# Side-chain replacements in a minibinder against a bacterial methyltransferase

The target is a bacterial methyltransferase, possibly a single domain of the enzyme.

Target sequence: MIETDAVKMYSVNQKMETKDLIPEFISEVKGFLAEEEGLKLFELAFEACSLGPCLEVGSFCGKSTVYLGIACKIKGKTLFTIDYHRGSEEQQPGQIYFDSDLLDSRTGLIDSFPYFRTTIQKAGLEEVVVPMITKSNVAARDWATPLGLVFVDGGHTLV

Starting binder: MYAILSIARGIFEADPESAELALKLLLKSIEEFIKDASDEEREEYEKMLEEVRELLEEVEKRR

Predicted starting complex, target first:
């Protein structure tokens, strides 16, 4: 430790507390979200929860949901998610981002919800996350709850 | 009060329909927060409203 103990402890504690709150299995969750992007989502949700619950549009397998959800858990707020869980156009069979792991053999359709549910369970977020398995316009029809944050997933990149 | 009402950074890359609806929900939220806002909070929320409206116009142009 080459800086003053107070300054060094403050900086390290701030950074380590945030990173240490995120479970290590996050690296195994399907999705393109980089760690630095995820930590930024945590910070935004942590601040936004002072105003109200958070909403994520596009949860996929739950990678960003873990970052947002842990912030909501700490602040005692709900994280709503909206995803139809049928994959984007680019994730369908024959498309560039197709992942056969997501194909439900019973229906022949893409289904990301089983992966999402497992992610939420492993992160300890089952009492925090309220998933809405529907299209955005259906969920918005009668929406009345003021939101502290709305996050829209931009596909495979947030930068 | 410095609560951050965040807008997705990848809004131009998001599905325009989902982005539009998310921005509309954010507008509704800010409008509710303004009702009980102090004079200082109101100025900040009004700036946020203007920014969200500009983004919504941008998303609608891309549809």

All structures and binding effects described here are computed, not measured.

## The first helix and the adjoining strand

With Leu5→Phe + Ser18→Asp in place, the binder is predicted to outbind the starting design. The starting binder cannot be placed reliably on the target, whereas in the mutant Asp18 rests against target Val57 and hydrogen-bonds to target Ser136, whose hydroxyl suits a carboxylate. Phe5 makes no lasting contact, though its share of the gain is unknown. This mutant becomes the running best.

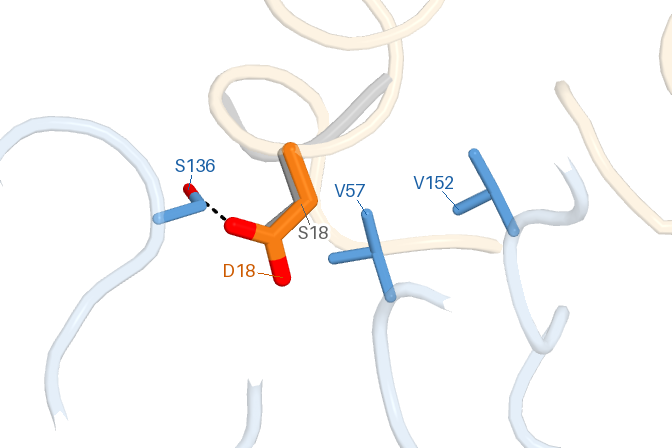
Ser18→Asp near target Val57, Ser136 and Val152, with the old side chain in gray, the new one in orange and target residues in blue. Each close-up shows one of several predicted models, with close polar atoms joined by dashes; some don't hold up in repeat predictions, and the text doesn't count them.

Applied to the running best, Tyr2→Gly + Ile4→Lys + Ala22→Glu is predicted to disfavor binding strongly. No reliable pose remains. Ile4 had lain against target Leu51, and Ala22 had grazed target Val150 and Val152, so the mutant plausibly suffers from bringing charges to nonpolar surfaces.

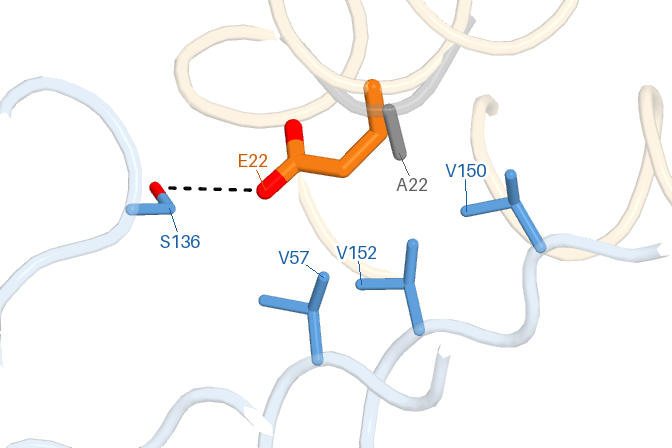
Ala22→Glu near target Val57, Ser136, Val150 and Val152.

Ala19→Thr + Leu26→Phe + Ser29→Ile is a probable large impairment in the model. The binding mode becomes uncertain. Ala19 had been just within reach of target Val152, Leu26 had covered target Val150, and Ser29 had hydrogen-bonded to the backbone of target Leu147. All the new side chains are larger, and isoleucine lacks a hydroxyl, so crowding or the missing bond could be responsible.

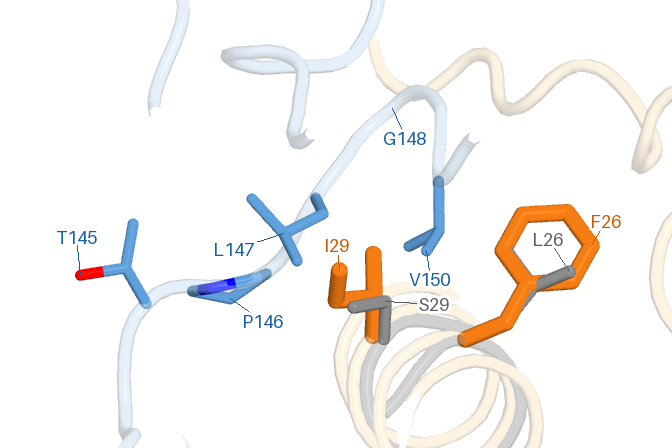
Ser29→Ile and Leu26→Phe, laid onto the earlier pose, near target Pro146, Leu147 and Val150.

The binder with Ala22→Leu + Ser29→Asn is expected to bind far less avidly than the running best. It too has no dependable placement. Leucine may overfill the space beside target Val150 and Val152, and asparagine, though polar, may not reproduce the short reach of serine to the target backbone.

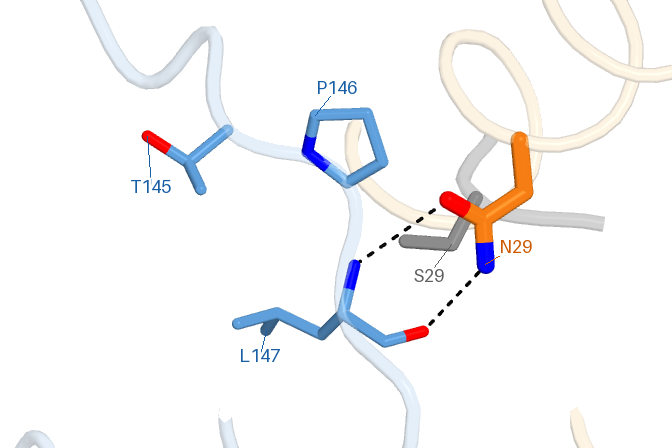
Ser29→Asn near target Thr145, Pro146 and Leu147.

## Both ends of the helix

With Met1→Gln + Leu21→Ala + Phe33→Tyr in place, the modelled binder appears to outbind the running best. Tyr33 keeps the contacts of phenylalanine with target Leu51, Pro146 and Leu147 and adds a hydrogen bond to the Pro146 backbone, a possible source of the gain. Ala21 retains target Ser136 but gives up Asn137, while position 1 stays clear of the target. All three replacements are carried forward.

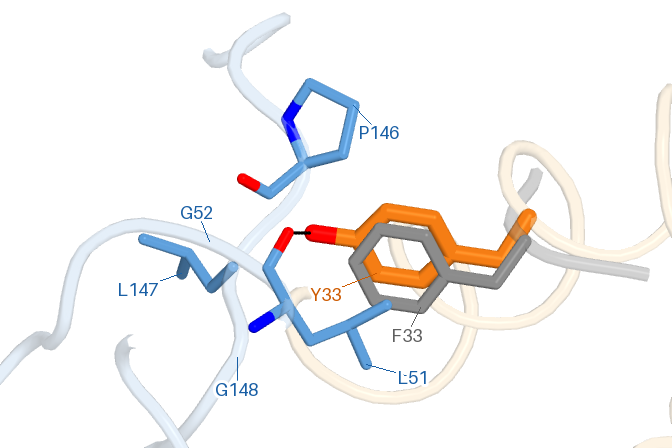
Phe33→Tyr near target Leu51, Pro146 and Leu147.

Asp18→Lys + Ala21→Val is predicted to disfavor binding. Lys18 still touches target Val57 but loses the hydrogen bond to target Ser136, and Val21 reaches target Asn137. The pose shifts, bringing binder Ile4 onto target Leu149 and exchanging Ala8 for Ile7 at target Phe151. The new contacts apparently do not make up for what is lost.

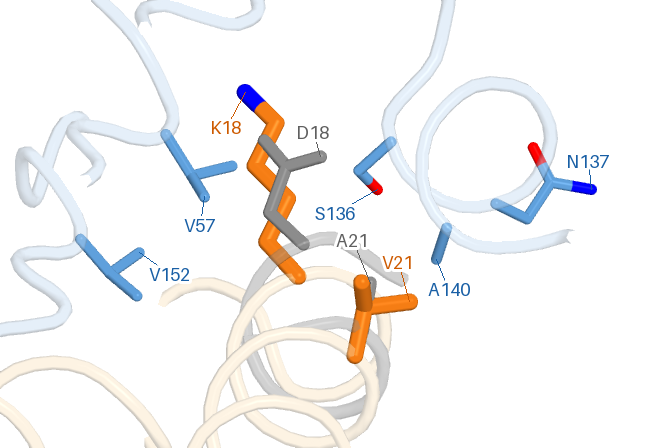
Asp18→Lys and Ala21→Val near target Val57, Ser136 and Asn137.

Tyr2→Asn + Phe5→Arg + Glu13→Lys + Tyr33→Gln is computed to be a severe impairment. The complex is no longer well defined. Tyr2, Phe5 and Glu13 had made little or no contact, so suspicion falls mainly on Gln33, which lacks the ring that covered target Leu51, Pro146 and Leu147.

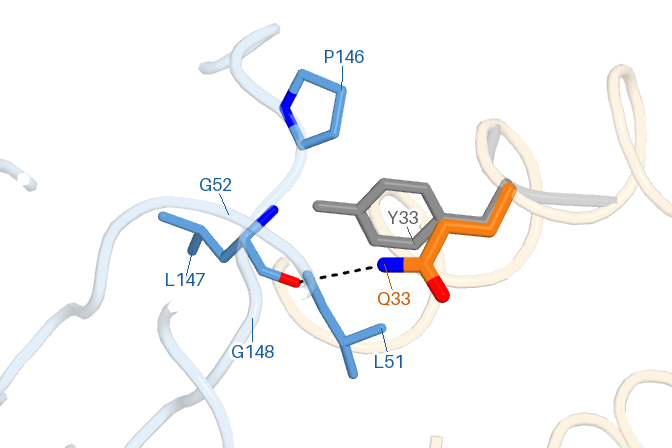
Tyr33→Gln near target Leu51, Pro146 and Leu147.

## Strand pairing and the neighboring helix face

The binder with Ala3→Pro + Ser6→Ile is predicted to bind more avidly than the running best. Ser6 had touched only target Leu149, whereas Ile6 nestles among target Leu41, Leu44, Leu149 and Phe151, and its backbone hydrogen-bonds with target Val150 and Val152. Isoleucine is both hydrophobic and inclined to form strands, which would suit this site. Pro3 adds contact with target Leu51, and the pair enters the running best.

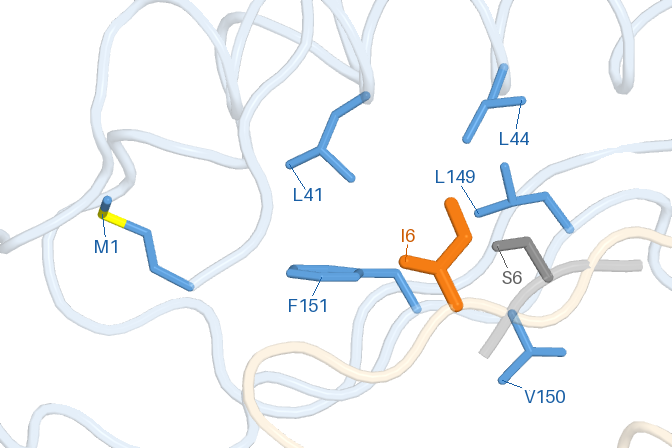
Ser6→Ile near target Leu41, Leu44, Leu149 and Phe151.

With Gln1→Val + Tyr2→Ser + Ile7→Tyr + Ser29→Trp in place, the binder appears in the model to underperform the running best by far. Tyr7 takes up much of the role Ile6 had played, against target Leu41, Leu44 and Phe151, suggesting that the strand has slipped. Trp29 loses the bond to the target Leu147 backbone, binder Glu32 and Tyr33 leave target Pro146, and Val1 leaves target Leu51. The bulky tryptophan may be prying the helix away.

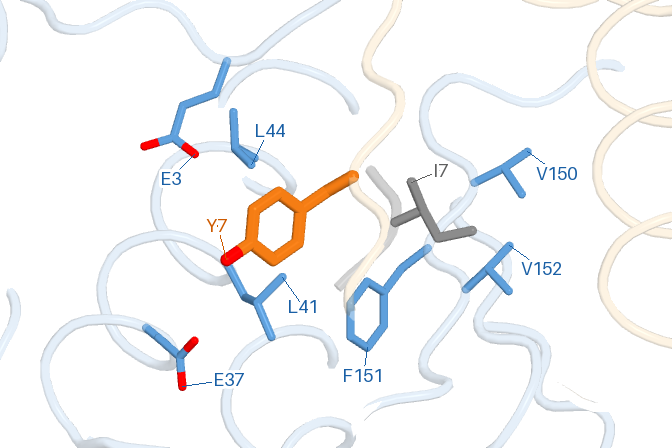
Ile7→Tyr near target Leu41, Leu44, Phe151 and Val152.

Ile6→Met + Ala21→Thr + Ala22→Tyr is predicted to disfavor binding heavily. Met6 keeps neither the hydrophobic contacts nor the backbone pairing of isoleucine. Tyr22 presses against target Val57, Ser136 and Val152, but Thr21 leaves Ser136, binder Asp18 leaves Val57, and binder Leu25 leaves target Ala140, as though the ring were propping the helix up.

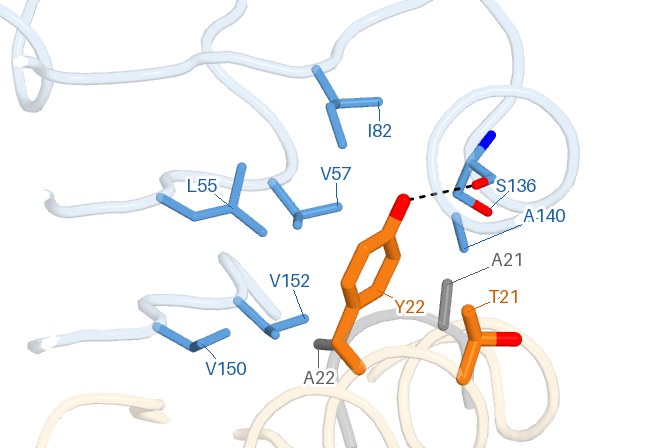
Ala22→Tyr and Ala21→Thr near target Val57, Ser136, Ala140 and Val152.

Gln1→Ser + Glu17→Gln + Asp18→Ala + Ala21→Glu is a likely major impairment, by computation. Positions 17 and 18 both lose hydrogen bonds to target Ser136, and Ser1 no longer meets target Leu51. Glu21 bonds to Ser136 and to the target Asn137 backbone, but a carboxylate one turn along the helix does not appear to compensate.

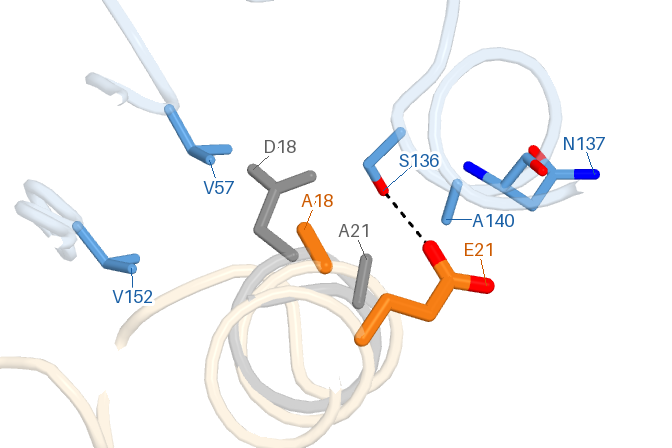
Ala21→Glu and Asp18→Ala near target Val57, Ser136 and Asn137.

The binder with Pro3→Arg + Ala22→His + Leu26→Arg is expected to bind much less avidly than the running best. Its position on the target is unresolved. Pro3 had faced target Leu51, and Ala22 and Leu26 had faced the target's valines, including Val150. Large polar groups are probably costly to bury on these surfaces.

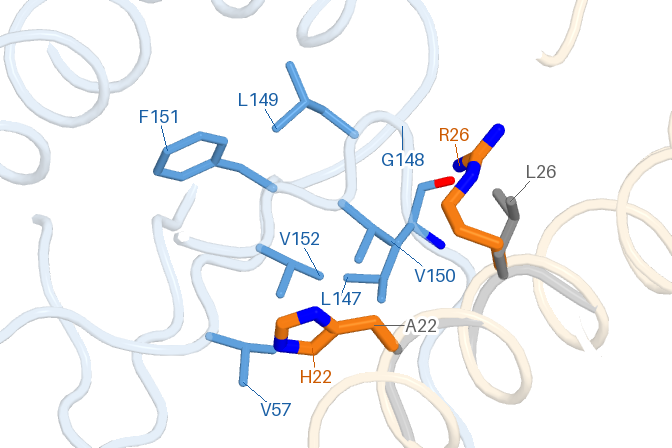
Ala22→His and Leu26→Arg, laid onto the earlier pose, near target Val57, Val150 and Val152.

## The binder's loop and the middle of the helix

With Gln1→Leu + Pro3→Asp + Arg9→Ile + Ala22→Ser in place, the binder is predicted to fall far short of the running best. Arg9 had formed a salt bridge with target Glu37. Ile9 instead settles against target Leu44 and Phe151, while the pose shifts and binder Ile6 moves to target Leu51, which positions 1 and 3 vacate. The new hydrophobe may draw the strand out of register. Ser22 keeps the faint contacts of alanine.

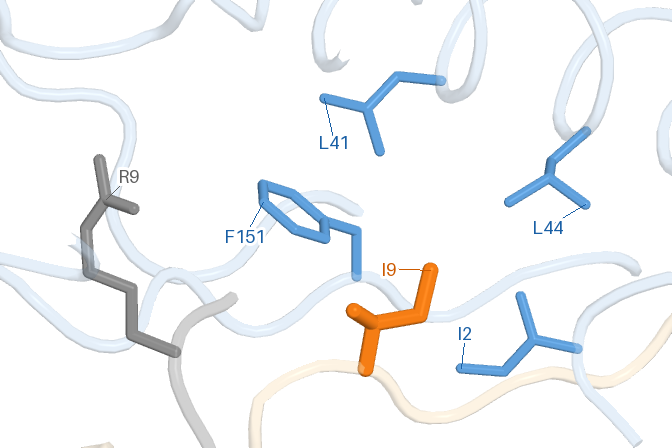
Arg9→Ile, with the old binder laid onto the new pose, near target Leu41, Leu44 and Phe151.

Applied to the running best, Ile11→Ala + Ala14→His + Leu25→Ile + Ser29→Thr is predicted to favor binding. Ile25 adds target Leu55 to the contacts with Ala140 and Trp143, and Thr29 preserves a small hydroxyl side chain and the bond to the target Leu147 backbone. Ala11 and His14 only brush the target. Binder Lys28 gains bonds to the backbone of target Ala140 and Arg141, and Arg9 meets target Val159, although Leu26 leaves target Val150 and Tyr33 loses its bond to target Pro146. The helix may be better seated, and all four replacements are retained.

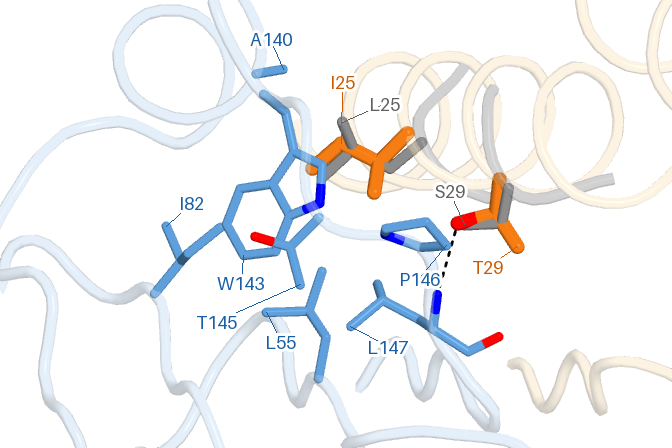
Leu25→Ile and Ser29→Thr near target Leu55, Ala140, Trp143 and Leu147.

## The strand and the residues that follow it

Gln1→Met + Ile6→Val + Ala8→Ser + Arg9→Pro is a probable wash in the model. Val6 keeps the backbone pairing, but of the hydrophobic cluster touches only target Phe151. Pro9, lacking an amide hydrogen, loses the backbone bond with target Thr157 and meets target Leu158. These losses may be offset by Met1, against target Glu47, Ala48 and Leu51, and by Ser8, which bonds to the backbone of target Val152 and Gly154. The running best is unchanged.

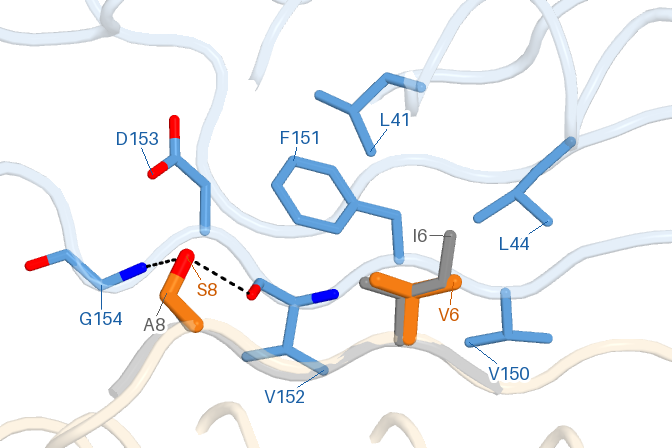
Ile6→Val and Ala8→Ser near target Leu44, Phe151, Val152 and Gly154.

The binder with Ile6→Trp + Ala8→Val + Asp18→Thr is expected to bind less avidly than the running best. Trp6 stays paired but trades target Leu41 and Leu149 for Lys40, suggesting a ring too large for the site. Val8 adds contact with target Gly154, while Thr18 loses the hydrogen bond to target Ser136 and only skims Val57.

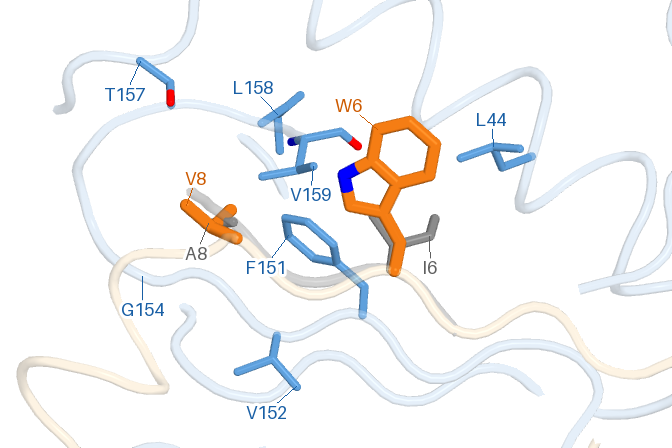
Ile6→Trp and Ala8→Val near target Leu44, Phe151, Val152 and Gly154.

With Ile4→Phe + Phe5→Leu + Ala22→Leu in place, the binder is computed to underperform the running best by a wide margin. Ile4 had paired with target Gly148 and Val150 while contacting Leu44, Ala48 and Leu149, and Phe5 had covered target Val150 and Val152. Neither successor holds the target. Leu22 meets target Val57 and Val152, but the pose shifts and binder Ile6 loses part of its site, so the extra bulk may come at the strand's expense.

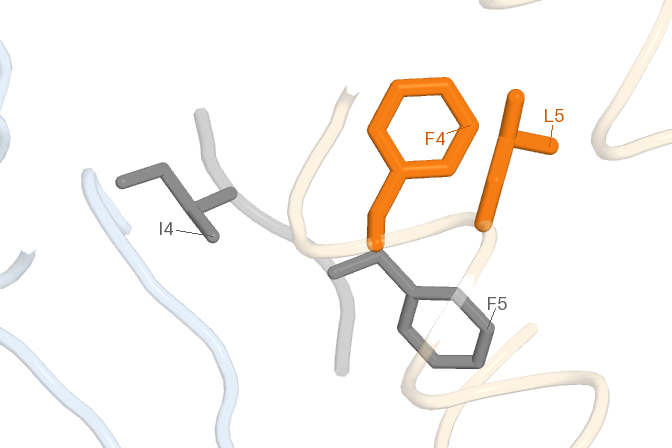
Ile4→Phe and Phe5→Leu, with the old binder laid onto the new pose and no target residue close enough to draw.

Ile6→Asn + Arg9→Asn + Tyr33→Gln is predicted to disfavor binding markedly. Asn6 keeps the backbone pairing but leaves target Leu41, Leu44 and Leu149. Asn9 loses the bond with target Thr157, and Gln33 makes only glancing contact with target Leu51 and Leu147. Strand pairing alone seems insufficient without the nonpolar contacts around it.

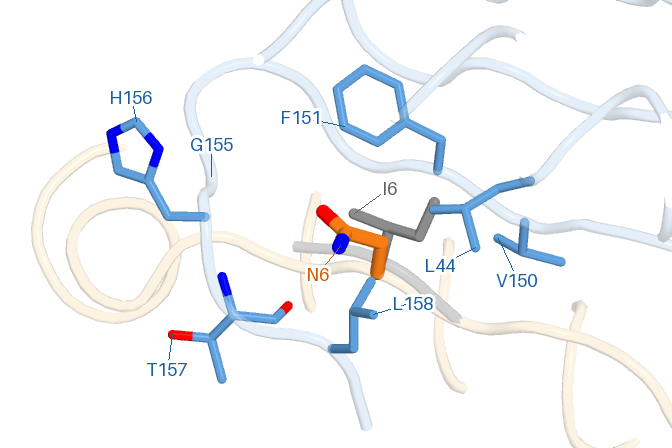
Ile6→Asn near target Leu44, Val150 and Phe151.

Ile7→Val + Asp15→His is likely a wash, according to the prediction. Val7 loosens the contact with target Val152, while His15 lies more closely against target Gly154 than aspartate did. These small changes may cancel, and the running best stands.

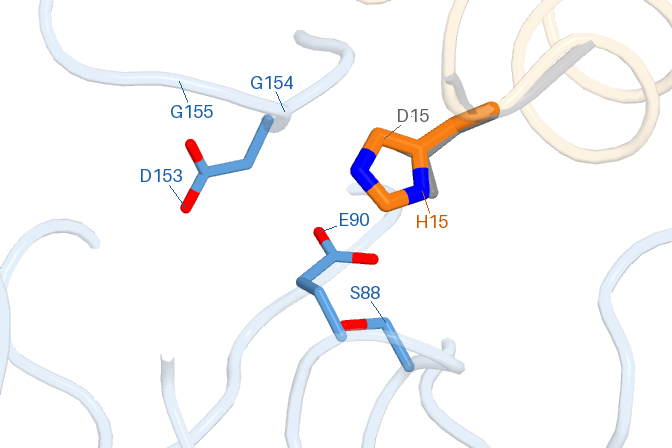
Asp15→His near target Asp153, Gly154 and Gly155.

## What the target wants from a binder

The best design overall is the mutant that introduced Ile11→Ala + Ala14→His + Leu25→Ile + Ser29→Thr. It has a confidently modelled interface and is predicted to bind far better than the starting binder.

Final binder: QYPIFIIARGAFEHDPEDAEAALKILLKTIEEYIKDASDEEREEYEKMLEEVRELLEEVEKRR

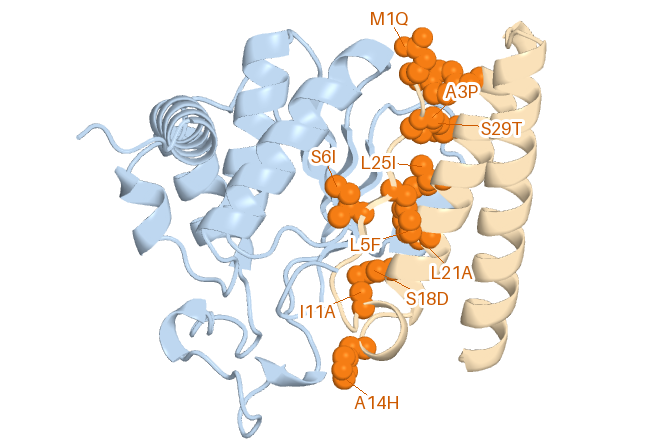
The final complex, with the target in pale blue, the binder in pale orange and side chains that differ from the start as orange spheres.

Since every mutant combines replacements, preferences at single positions are inferences. The predictions favor a binder strand paired with the target backbone from Gly148 to Val152. Branched aliphatic side chains at binder positions 4 and 6 fill the surface around target Leu44 and Leu149, Phe5 covers target Val150 and Val152, and Pro3 meets target Leu51. Valine appears tolerable at position 7, and at position 6 alongside other changes.

Along the helix, the predictions favor Asp18 bonded to target Ser136, alanine at positions 21 and 22, and an aliphatic residue at 25 against target Leu55, Ala140 and Trp143. Lys28 and a small hydroxyl residue at 29 engage the target backbone, while an aromatic ring at 33 covers target Leu51, Pro146 and Leu147.

The changes to avoid are those that recur in mutants with weaker predicted binding: replacing Ala22, removing Asp18, enlarging position 29 beyond threonine, stripping the ring from position 33, and placing charged or polar groups on the hydrophobic patches. Large hydrophobes at positions 7 and 9 also warrant caution, as they may pull the strand out of register.